The target is the flagellar protein FliT, from Pseudomonadota.

Target sequence: MKSADLLGRYTEMLRLAQQMLELARQSEWDRLIEFEHERAAIAEVLMKHEENSVWPQAERGKRADLIRSILETDSEVKSLTQAWMGELQELLGSIGTEKKLSKTYETP

Starting nanobody, numbered sequentially along the chain rather than by an antibody scheme: EVQLVESGGGLVQAGGSLRLFCAASGFTLSALFVAWLRQAPGKRREWVALIFSDGDTYYADSVKDRFTISRDNAKNTVSLQMNSLKPEDTAIYFCARPGSGGSILWGQGTQVTVSS

The two are predicted to dock like this:
């Protein structure tokens, strides 16, 4: 697999990461998971072929810029996902406590 | 499971130096790339440095010529030498690499505090 083909795969990874960020901002978590599966397939190809590829000097900078953008985008998705999971866990804990109390005092 | 662990953080005066380490457990750290990012209080996580398996390195403009990323494959570590530290370098520093399944594998972070 040539370096130009790998750059195309990195570009697609960035596009997917940016779409996942938008979905996270809209709280579209089930759709975000679908995009994560698509990313996994691209990443598998990259991991298989990247180590053995020869990178012309002109393309090394582009590779680094794409990876930088992917990392910063993914860190934002991670931050939003963690915030949502924290809110969900707090809500579920609150519901569980209320349900437990209601069950205790509900019946004669 | 597979973990990245950062270490070497601490409190240092402006103008001082620290060396951070990123170690992997359960696998080799000979990934395609390893990166350092940092997050100051109330800010987004920003990229700092990147090293590829072929030895190619890149730095954010704000740390260029002060920070040096390097890899020690024998010790299965990547390090970040930070010189001429400034108060604005205060942050939690994270290392990151590609994980299995297309995710980015992040460490837990190590705190660096630079006092004026």
């Amino acid at each position: 697999m040539k370096s130009a083909d790998l750059l195309g795969r990195y570009t697609e990874m960035l596009r997917l990461a940016q779409q996942m960020l938008e979905l996270a901002r809209q709280s579209e978590w089930d759709r975000l998971i679908e995009f994560e599966h698509e990313r996994a397939a691209i990443a598998e190809v990259l991991m298989k072929h990247e180590e053995n590829s020869v990178w012309p000097q002109a393309e090394r900078g582009k590779r680094a810029d794409l990876i930088r953008s992917i990392l910063e985008t993914d860190s934002e998705v991670k931050s939003l996902t963690q915030a949502w999971m924290g809110e969900l866990q707090e809500l579920l804990g609150s519901i569980g406590t209320e349900k437990k109390l209601s069950k205790t005092y509900e019946t004669p | 499971e597979v973990q990245l662990v950062e270490s070497g953080g601490g409190l240092v005066q402006a103008g001082g130096s620290l060396r951070l380490f990123c170690a992997a457990s359960g696998f080799t750290l000979s990934a395609l790339f390893v990166a350092w990012l940092r997050q100051a209080p109330g800010k987004r996580r920003e990229w700092v440095a990147l090293i590829f398996s072929d030895g190619d390195t890149y730095y954010a403009d704000s740390v260029k010529d002060r920070f040096t990323i390097s890899r020690d494959n024998a010790k299965n570590t990547v390090s970040l030498q930070m010189n001429s530290l400034k108060p604005e370098d205060t942050a939690i520093y994270f290392c990151a690499r590609p994980g299995s399944g297309g995710s980015i594998l992040w460490g837990q972070g190590t705190q660096v505090t630079v006092s004026s």

None of these binders has been made or tested, and every structure and binding effect described here is a prediction.

## Candidate 1: L32P and Y58K

The first candidate carries L32P in CDR1 and Y58K in CDR2. The binder's L32 rests against the target's E50, while its Y58 lies against target A64 and hydrogen-bonds to the backbone of target R60.

This form of the binder is predicted to grip the target far less tightly than the starting design. It has no reliable placement on FliT, so there are no new contacts to read, and either edit could be responsible. Neither is kept.

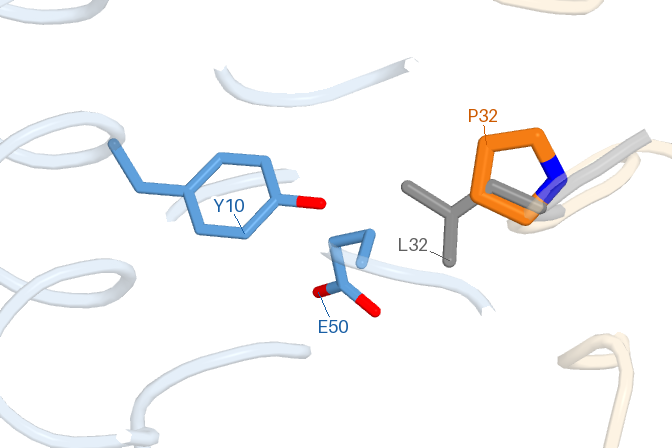
L32P near target Y10 and E50, with the variant laid onto the earlier design's pose, the old side chain gray, the new one orange and target residues blue. Each close-up shows one of several predicted models, with close polar atoms joined by dashes; only those that persist from model to model count as bonds in the text.

## Candidate 2: Y58K

Y58K now comes alone, replacing the tyrosine that meets target R60 and A64 with a flexible, positively charged lysine.

Taken on its own, Y58K appears to strongly disfavor binding in the prediction, and it is dropped. The binding position is again uncertain. Lysine lacks the ring and hydroxyl, and its charge may sit poorly near the target's arginines. This edit would be enough to account for the first result, which therefore says little about L32P.

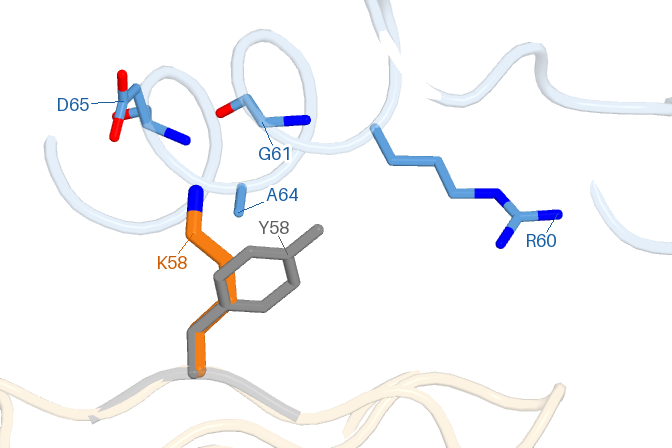
Y58K near target R60, G61, A64 and D65, with the variant laid onto the earlier design's pose.

## Candidate 3: A35L

The binder's A35, at the end of CDR1, only grazes target L71. A35L puts a larger hydrophobic side chain there.

Adding A35L to the binder should make binding much weaker, according to the model, which finds no dependable arrangement for the complex. A light contact need not mean spare room: leucine may crowd L71 or the binder's own neighboring residues. Alanine stays.

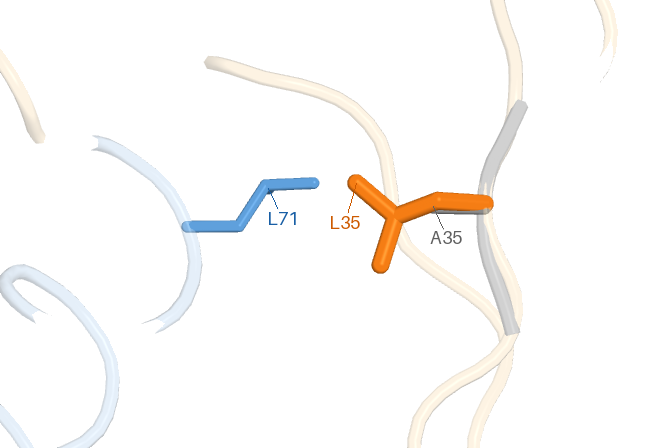
A35L beside target L71, with the variant laid onto the earlier design's pose.

## Candidate 4: Y58L

Y58L puts an uncharged, aliphatic side chain in place of the binder tyrosine that reaches target A64 and the R60 backbone.

The Y58L form is predicted to hold the target far less tightly, and it is set aside. Its position on FliT is unresolved. Since leucine is neutral, charge cannot be the whole problem at position 58. The missing ring and hydrogen bond are a likelier common cause.

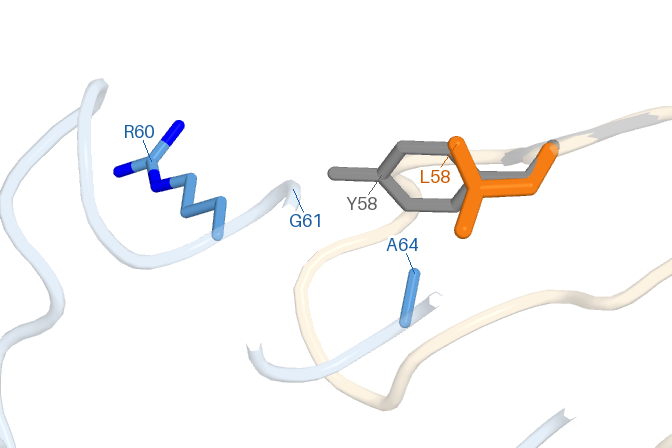
Y58L near target R60, G61 and A64, with the variant laid onto the earlier design's pose.

## Candidate 5: Y58K and G99S

Here Y58K is paired with G99S in CDR3. The binder's Y58 contacts target R60 and A64, and its G99 just brushes target M47.

Taken together, the edits appear to disfavor binding in the model, and neither is kept. The binder adopts a different pose, with K58 skimming target Q82 and S99 hydrogen-bonding to target D30. These contacts belong to another arrangement, so they are no evidence that serine repairs the original interface.

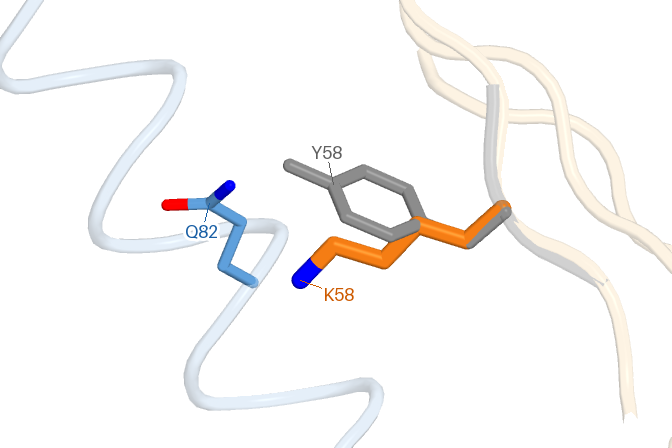
Y58K near target Q82, with the old binder laid onto the new pose.

## Candidate 6: L50V

The binder's L50, in CDR2, nestles against A64 and I67 on a target helix. L50V shortens it by one carbon.

Adding L50V is expected to make binding much weaker, and no trustworthy pose emerges. Valine is still hydrophobic, but it branches closer to the backbone and may fall short of the surface that leucine covers. L50 remains.

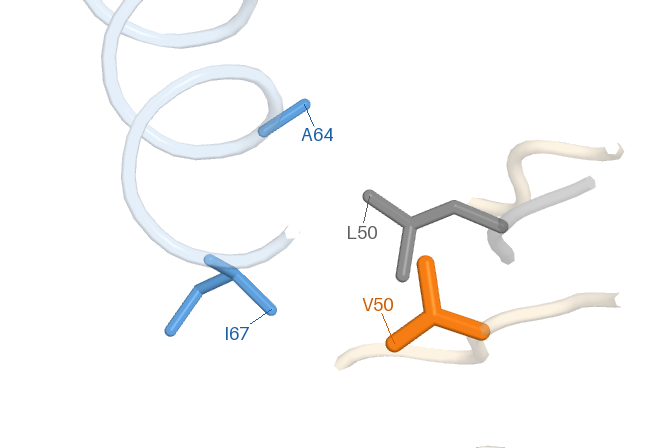
L50V with target A64 and I67.

## Candidate 7: F33L

The binder's F33, in CDR1, lies against target I67 and L71. F33L exchanges its ring for a smaller, branched side chain.

The F33L form is predicted to grip the target far less tightly and is discarded. The model cannot place it with confidence. This nonpolar patch probably needs the breadth of the phenylalanine ring as well as its hydrophobic character.

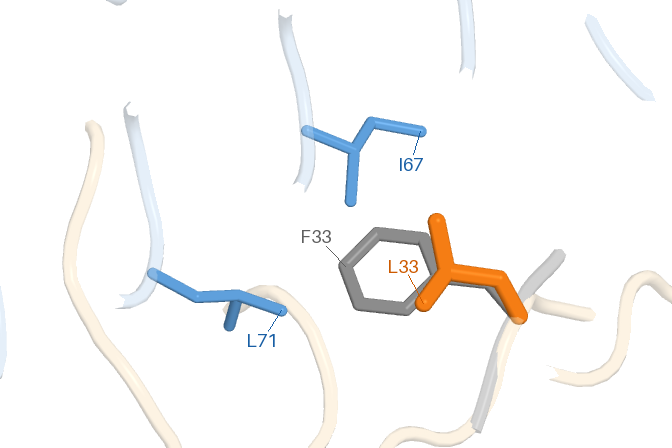
F33L near target I67 and L71, with the variant laid onto the earlier design's pose.

## Candidate 8: L50Y

L50Y introduces a large aromatic side chain where the binder's leucine meets target A64 and I67.

By itself, L50Y appears to disfavor binding in the prediction, so it is left behind. The binder settles in a different pose, with Y50 against target M85. Both a smaller and a larger residue have now fared worse here, which suggests that the space beside A64 and I67 closely matches leucine.

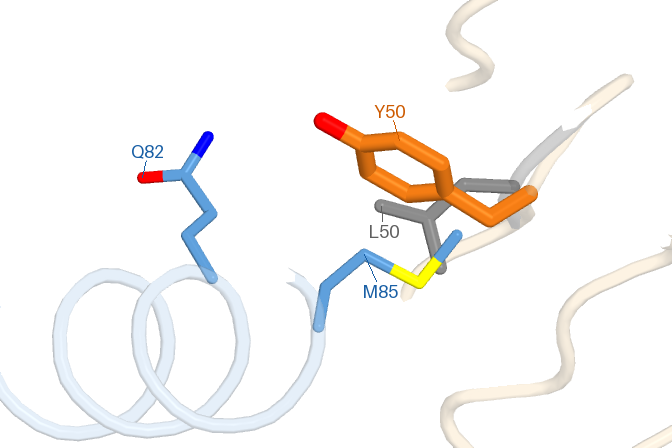
L50Y near target Q82 and M85, with the old binder laid onto the new pose.

## Candidate 9: F33V

F33V puts a compact valine in place of the binder ring that spans target I67 and L71.

Adding F33V should weaken binding, by the model's estimate, and it is not kept. The pose shifts, and V33 still reaches I67 but no longer L71. This supports the idea that the patch favors a broad side chain, though the contacts do not explain why valine costs less than leucine.

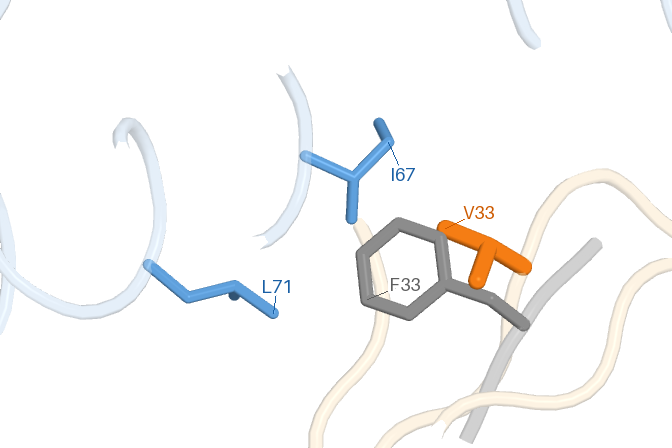
F33V with target I67 and L71.

## Candidate 10: L32F and Y58K

L32F enlarges the binder residue beside target E50, and Y58K replaces the tyrosine at target R60 and A64.

This form is predicted to hold the target far less tightly, with no well-defined position on it. Y58K alone behaves the same way, so the effect of phenylalanine at position 32 stays unknown. Both edits are dropped.

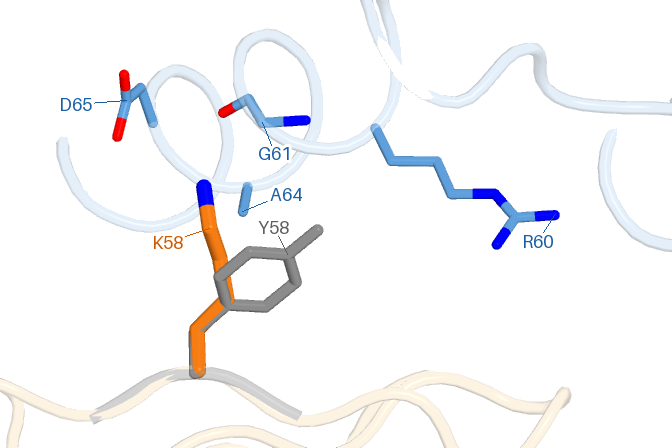
Y58K near target R60, G61, A64 and D65, with the variant laid onto the earlier design's pose.

## Candidate 11: F52Y

The binder's F52, in CDR2, sits against target R63, A64 and I67. F52Y adds only a hydroxyl to the tip of the ring.

On its own, F52Y appears to strongly disfavor binding in the model, and the pose becomes uncertain. The hydroxyl may lack room, or it may be shielded from water without finding a hydrogen-bond partner. The starting design remains the best design so far.

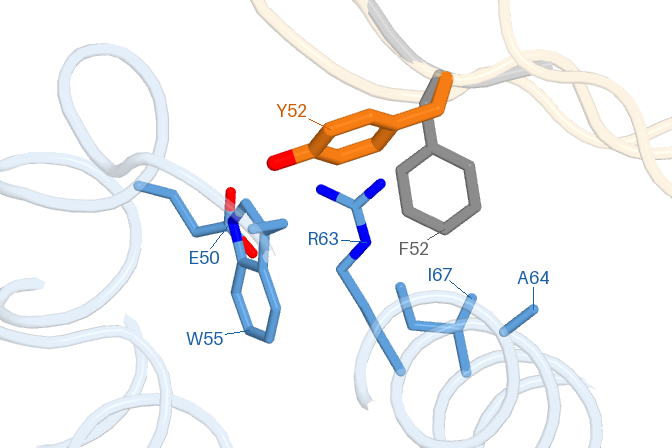
F52Y near target E50, W55, R63, A64 and I67, with the variant laid onto the earlier design's pose.

## Candidate 12: G102P and S103T

G102P and S103T change adjacent CDR3 residues. The binder's G102 hydrogen-bonds through its backbone to target R39, which S103 touches only lightly.

Adding this pair is predicted to make binding tighter, and the candidate becomes the best design so far. P102 gives up the bond to R39 and just grazes target E36. T103 leans on R39, hydrogen-bonds to E36 through both backbone and side chain, and also bonds to the backbone of target A40. Elsewhere, the binder's L32 gains contact with target M47. Proline may stiffen the loop while threonine anchors it, but neither edit can be credited separately.

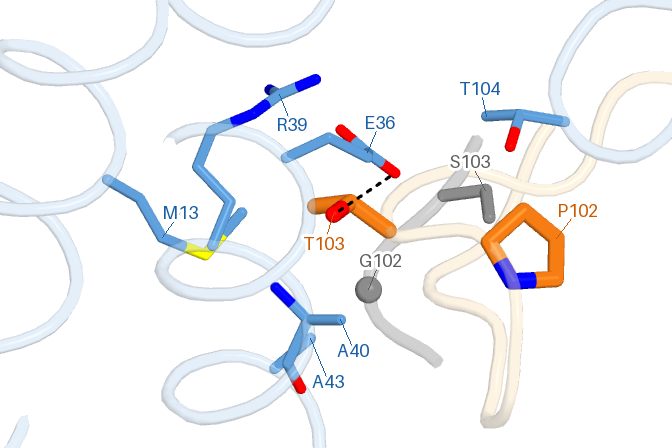
G102P and S103T with target M13, E36, R39, A40 and A43.

## Candidate 13: Y58V

On this new background, Y58V shrinks the binder tyrosine that lies against target A64 and bonds to the R60 backbone.

The Y58V form is expected to grip the target far less tightly than the best design so far, and it is dropped. V58 still touches A64, but the bond to R60 is gone. The binder's W47 also loses its backbone hydrogen bond and packing with target E72, and its L50 loses contact with A64. Tyrosine probably helps seat this whole side of the binder, as lysine, leucine and valine apparently cannot.

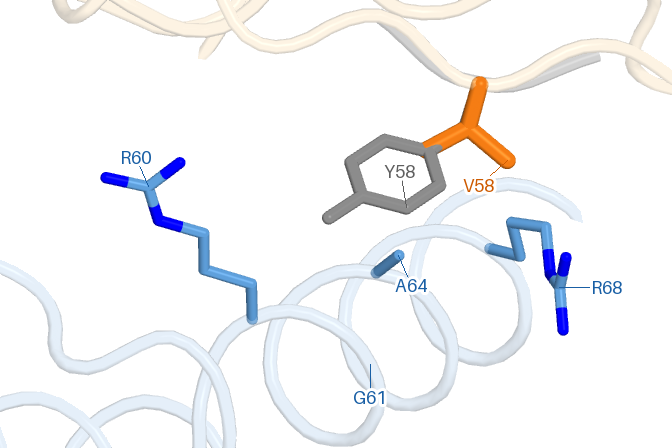
Y58V with target R60, G61, A64 and R68.

## Candidate 14: L32V

In the best design so far, the binder's L32 contacts target L46, M47 and E50. L32V shortens that side chain.

Taken on its own, L32V appears to favor binding in the prediction, and it is carried forward with G102P and S103T. V32 retains only M47, but the binder's F33 and S53 now hydrogen-bond to E50 through their backbones, and S53 also rests against it. The smaller residue probably lets E50 approach these loops, so an edit can help through the contacts its neighbors gain.

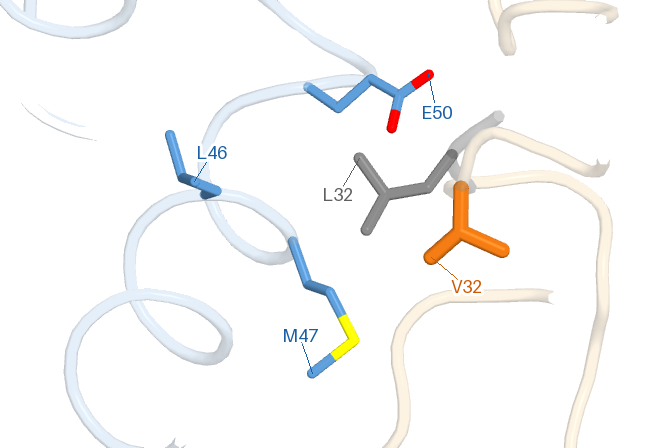
L32V with target L46, M47 and E50.

## Candidate 15: D56H

The binder's D56, in CDR2, forms a salt bridge with target R63. D56H replaces its negative charge with a mostly neutral ring.

Adding D56H is predicted to loosen binding, so aspartate stays. H56 lies against target R60 and hydrogen-bonds to it, but the salt bridge disappears, along with the F33 and S53 backbone bonds to target E50 and the packing of S53 there. The new contact seems too little to offset those losses.

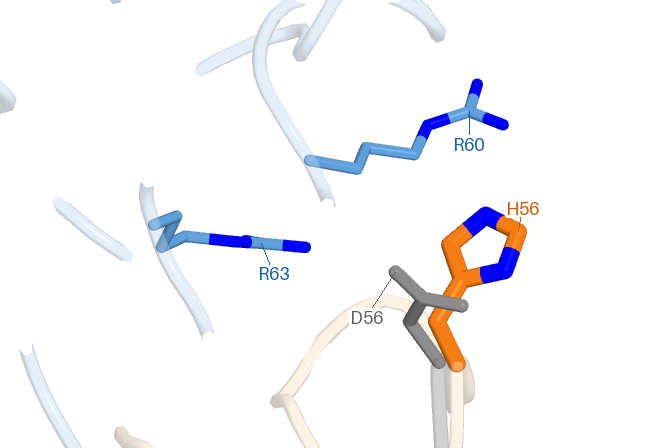
D56H with target R60 and R63.

## Candidate 16: S53A

S53A removes the hydroxyl from the binder's CDR2 serine, which touches target E50 and bonds to it through the backbone.

The S53A form is predicted to grip the target about as tightly, and the best design so far is unchanged. A53 preserves both the packing and the hydrogen bond. Because that bond comes from the main chain, the hydroxyl is probably dispensable.

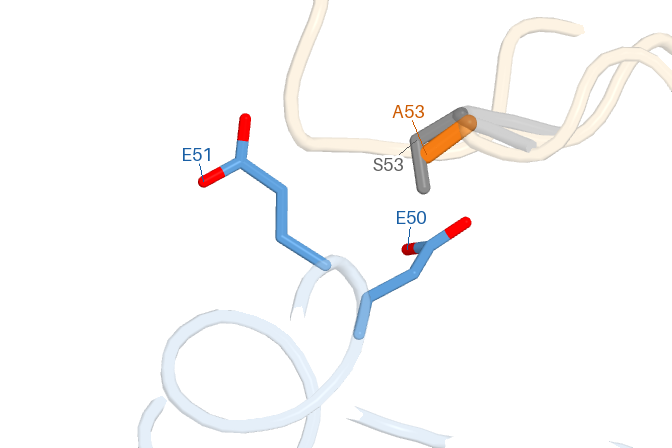
S53A with target E50 and E51.

## Candidate 17: P98A

The binder's P98, early in CDR3, rests against target M47. P98A removes the ring that restricts the backbone there.

Taken alone, P98A appears to strongly disfavor binding in the model, and it is not kept. A98 still contacts M47, although the binder's F33 loses its backbone bond to target E50. That change hardly explains so large an effect, and proline may matter mainly by holding CDR3 in shape.

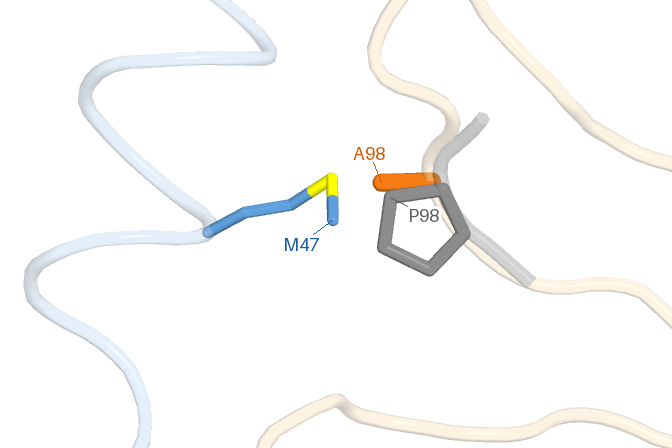
P98A beside target M47.

## Candidate 18: T103Y

The binder's T103 sits against target M13 and R39 and hydrogen-bonds to target E36 and the A40 backbone. T103Y puts a large aromatic side chain in its place.

Adding T103Y should make binding tighter, according to the prediction, and the edit is kept. Y103 retains M13 and the backbone bond to E36, and trades threonine's other contacts for packing against target A43 and I70. The binder's I104 also gains I70 and its F33 gains packing with E50, while its V32 loses M47 and its W106 loses a hydrogen bond to target D74. Covering more nonpolar surface probably outweighs the lost polar contacts.

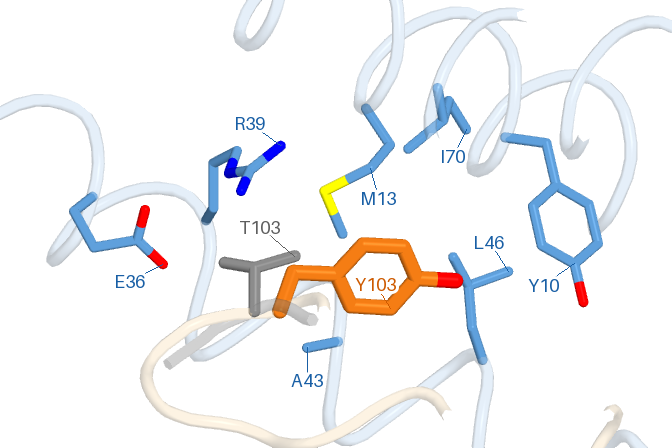
T103Y with target Y10, M13, E36, R39, A43, L46 and I70.

## The overall best design

Candidate 18 is the best design overall. It differs from the start by L32V, G102P and S103Y, the last reached by way of threonine. It is predicted to bind far better than the start, with a confidently modelled interface.

Final sequence: EVQLVESGGGLVQAGGSLRLFCAASGFTLSAVFVAWLRQAPGKRREWVALIFSDGDTYYADSVKDRFTISRDNAKNTVSLQMNSLKPEDTAIYFCARPGSGPYILWGQGTQVTVSS

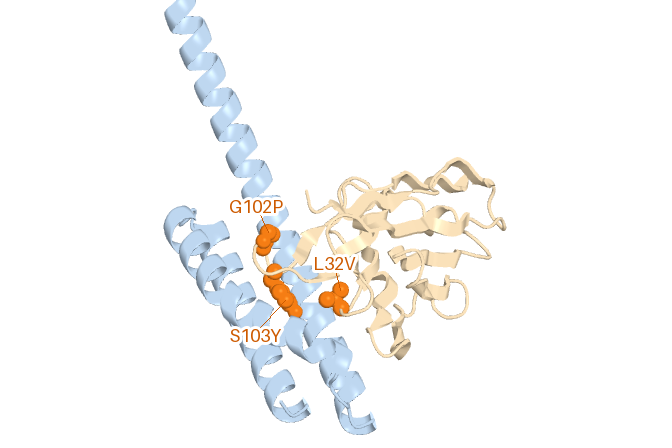
The whole final complex, with the target pale blue, the binder pale orange and the side chains that differ from the start as orange spheres.

## What FliT wants from a binder

The predictions favor a closely fitted hydrophobic surface against target A64, I67 and L71. On the binder, that means phenylalanine at 33 and 52, leucine at 50 and a small alanine at 35. Beside this core, they favor tyrosine at 58 to reach the target's R60 backbone, and aspartate at 56, which joins the binder's D54 in pairing with target R63.

Near target E50, they favor valine over leucine at binder position 32, apparently to leave room for backbone hydrogen bonding, while 53 accepts serine or alanine. In CDR3, they favor proline at 98 and tyrosine at 103, against target M13, A43 and I70. Proline at 102 is present too, though never assessed alone. The binder's L37, R44, R45, W47, I104 and W106 extend the interface along target R68 to K78, but no edit probes their preferences.

The changes to avoid, as modelled, are shrinking F33, resizing L50, enlarging A35, adding a hydroxyl to F52, and giving up Y58, P98 or the charge of D56.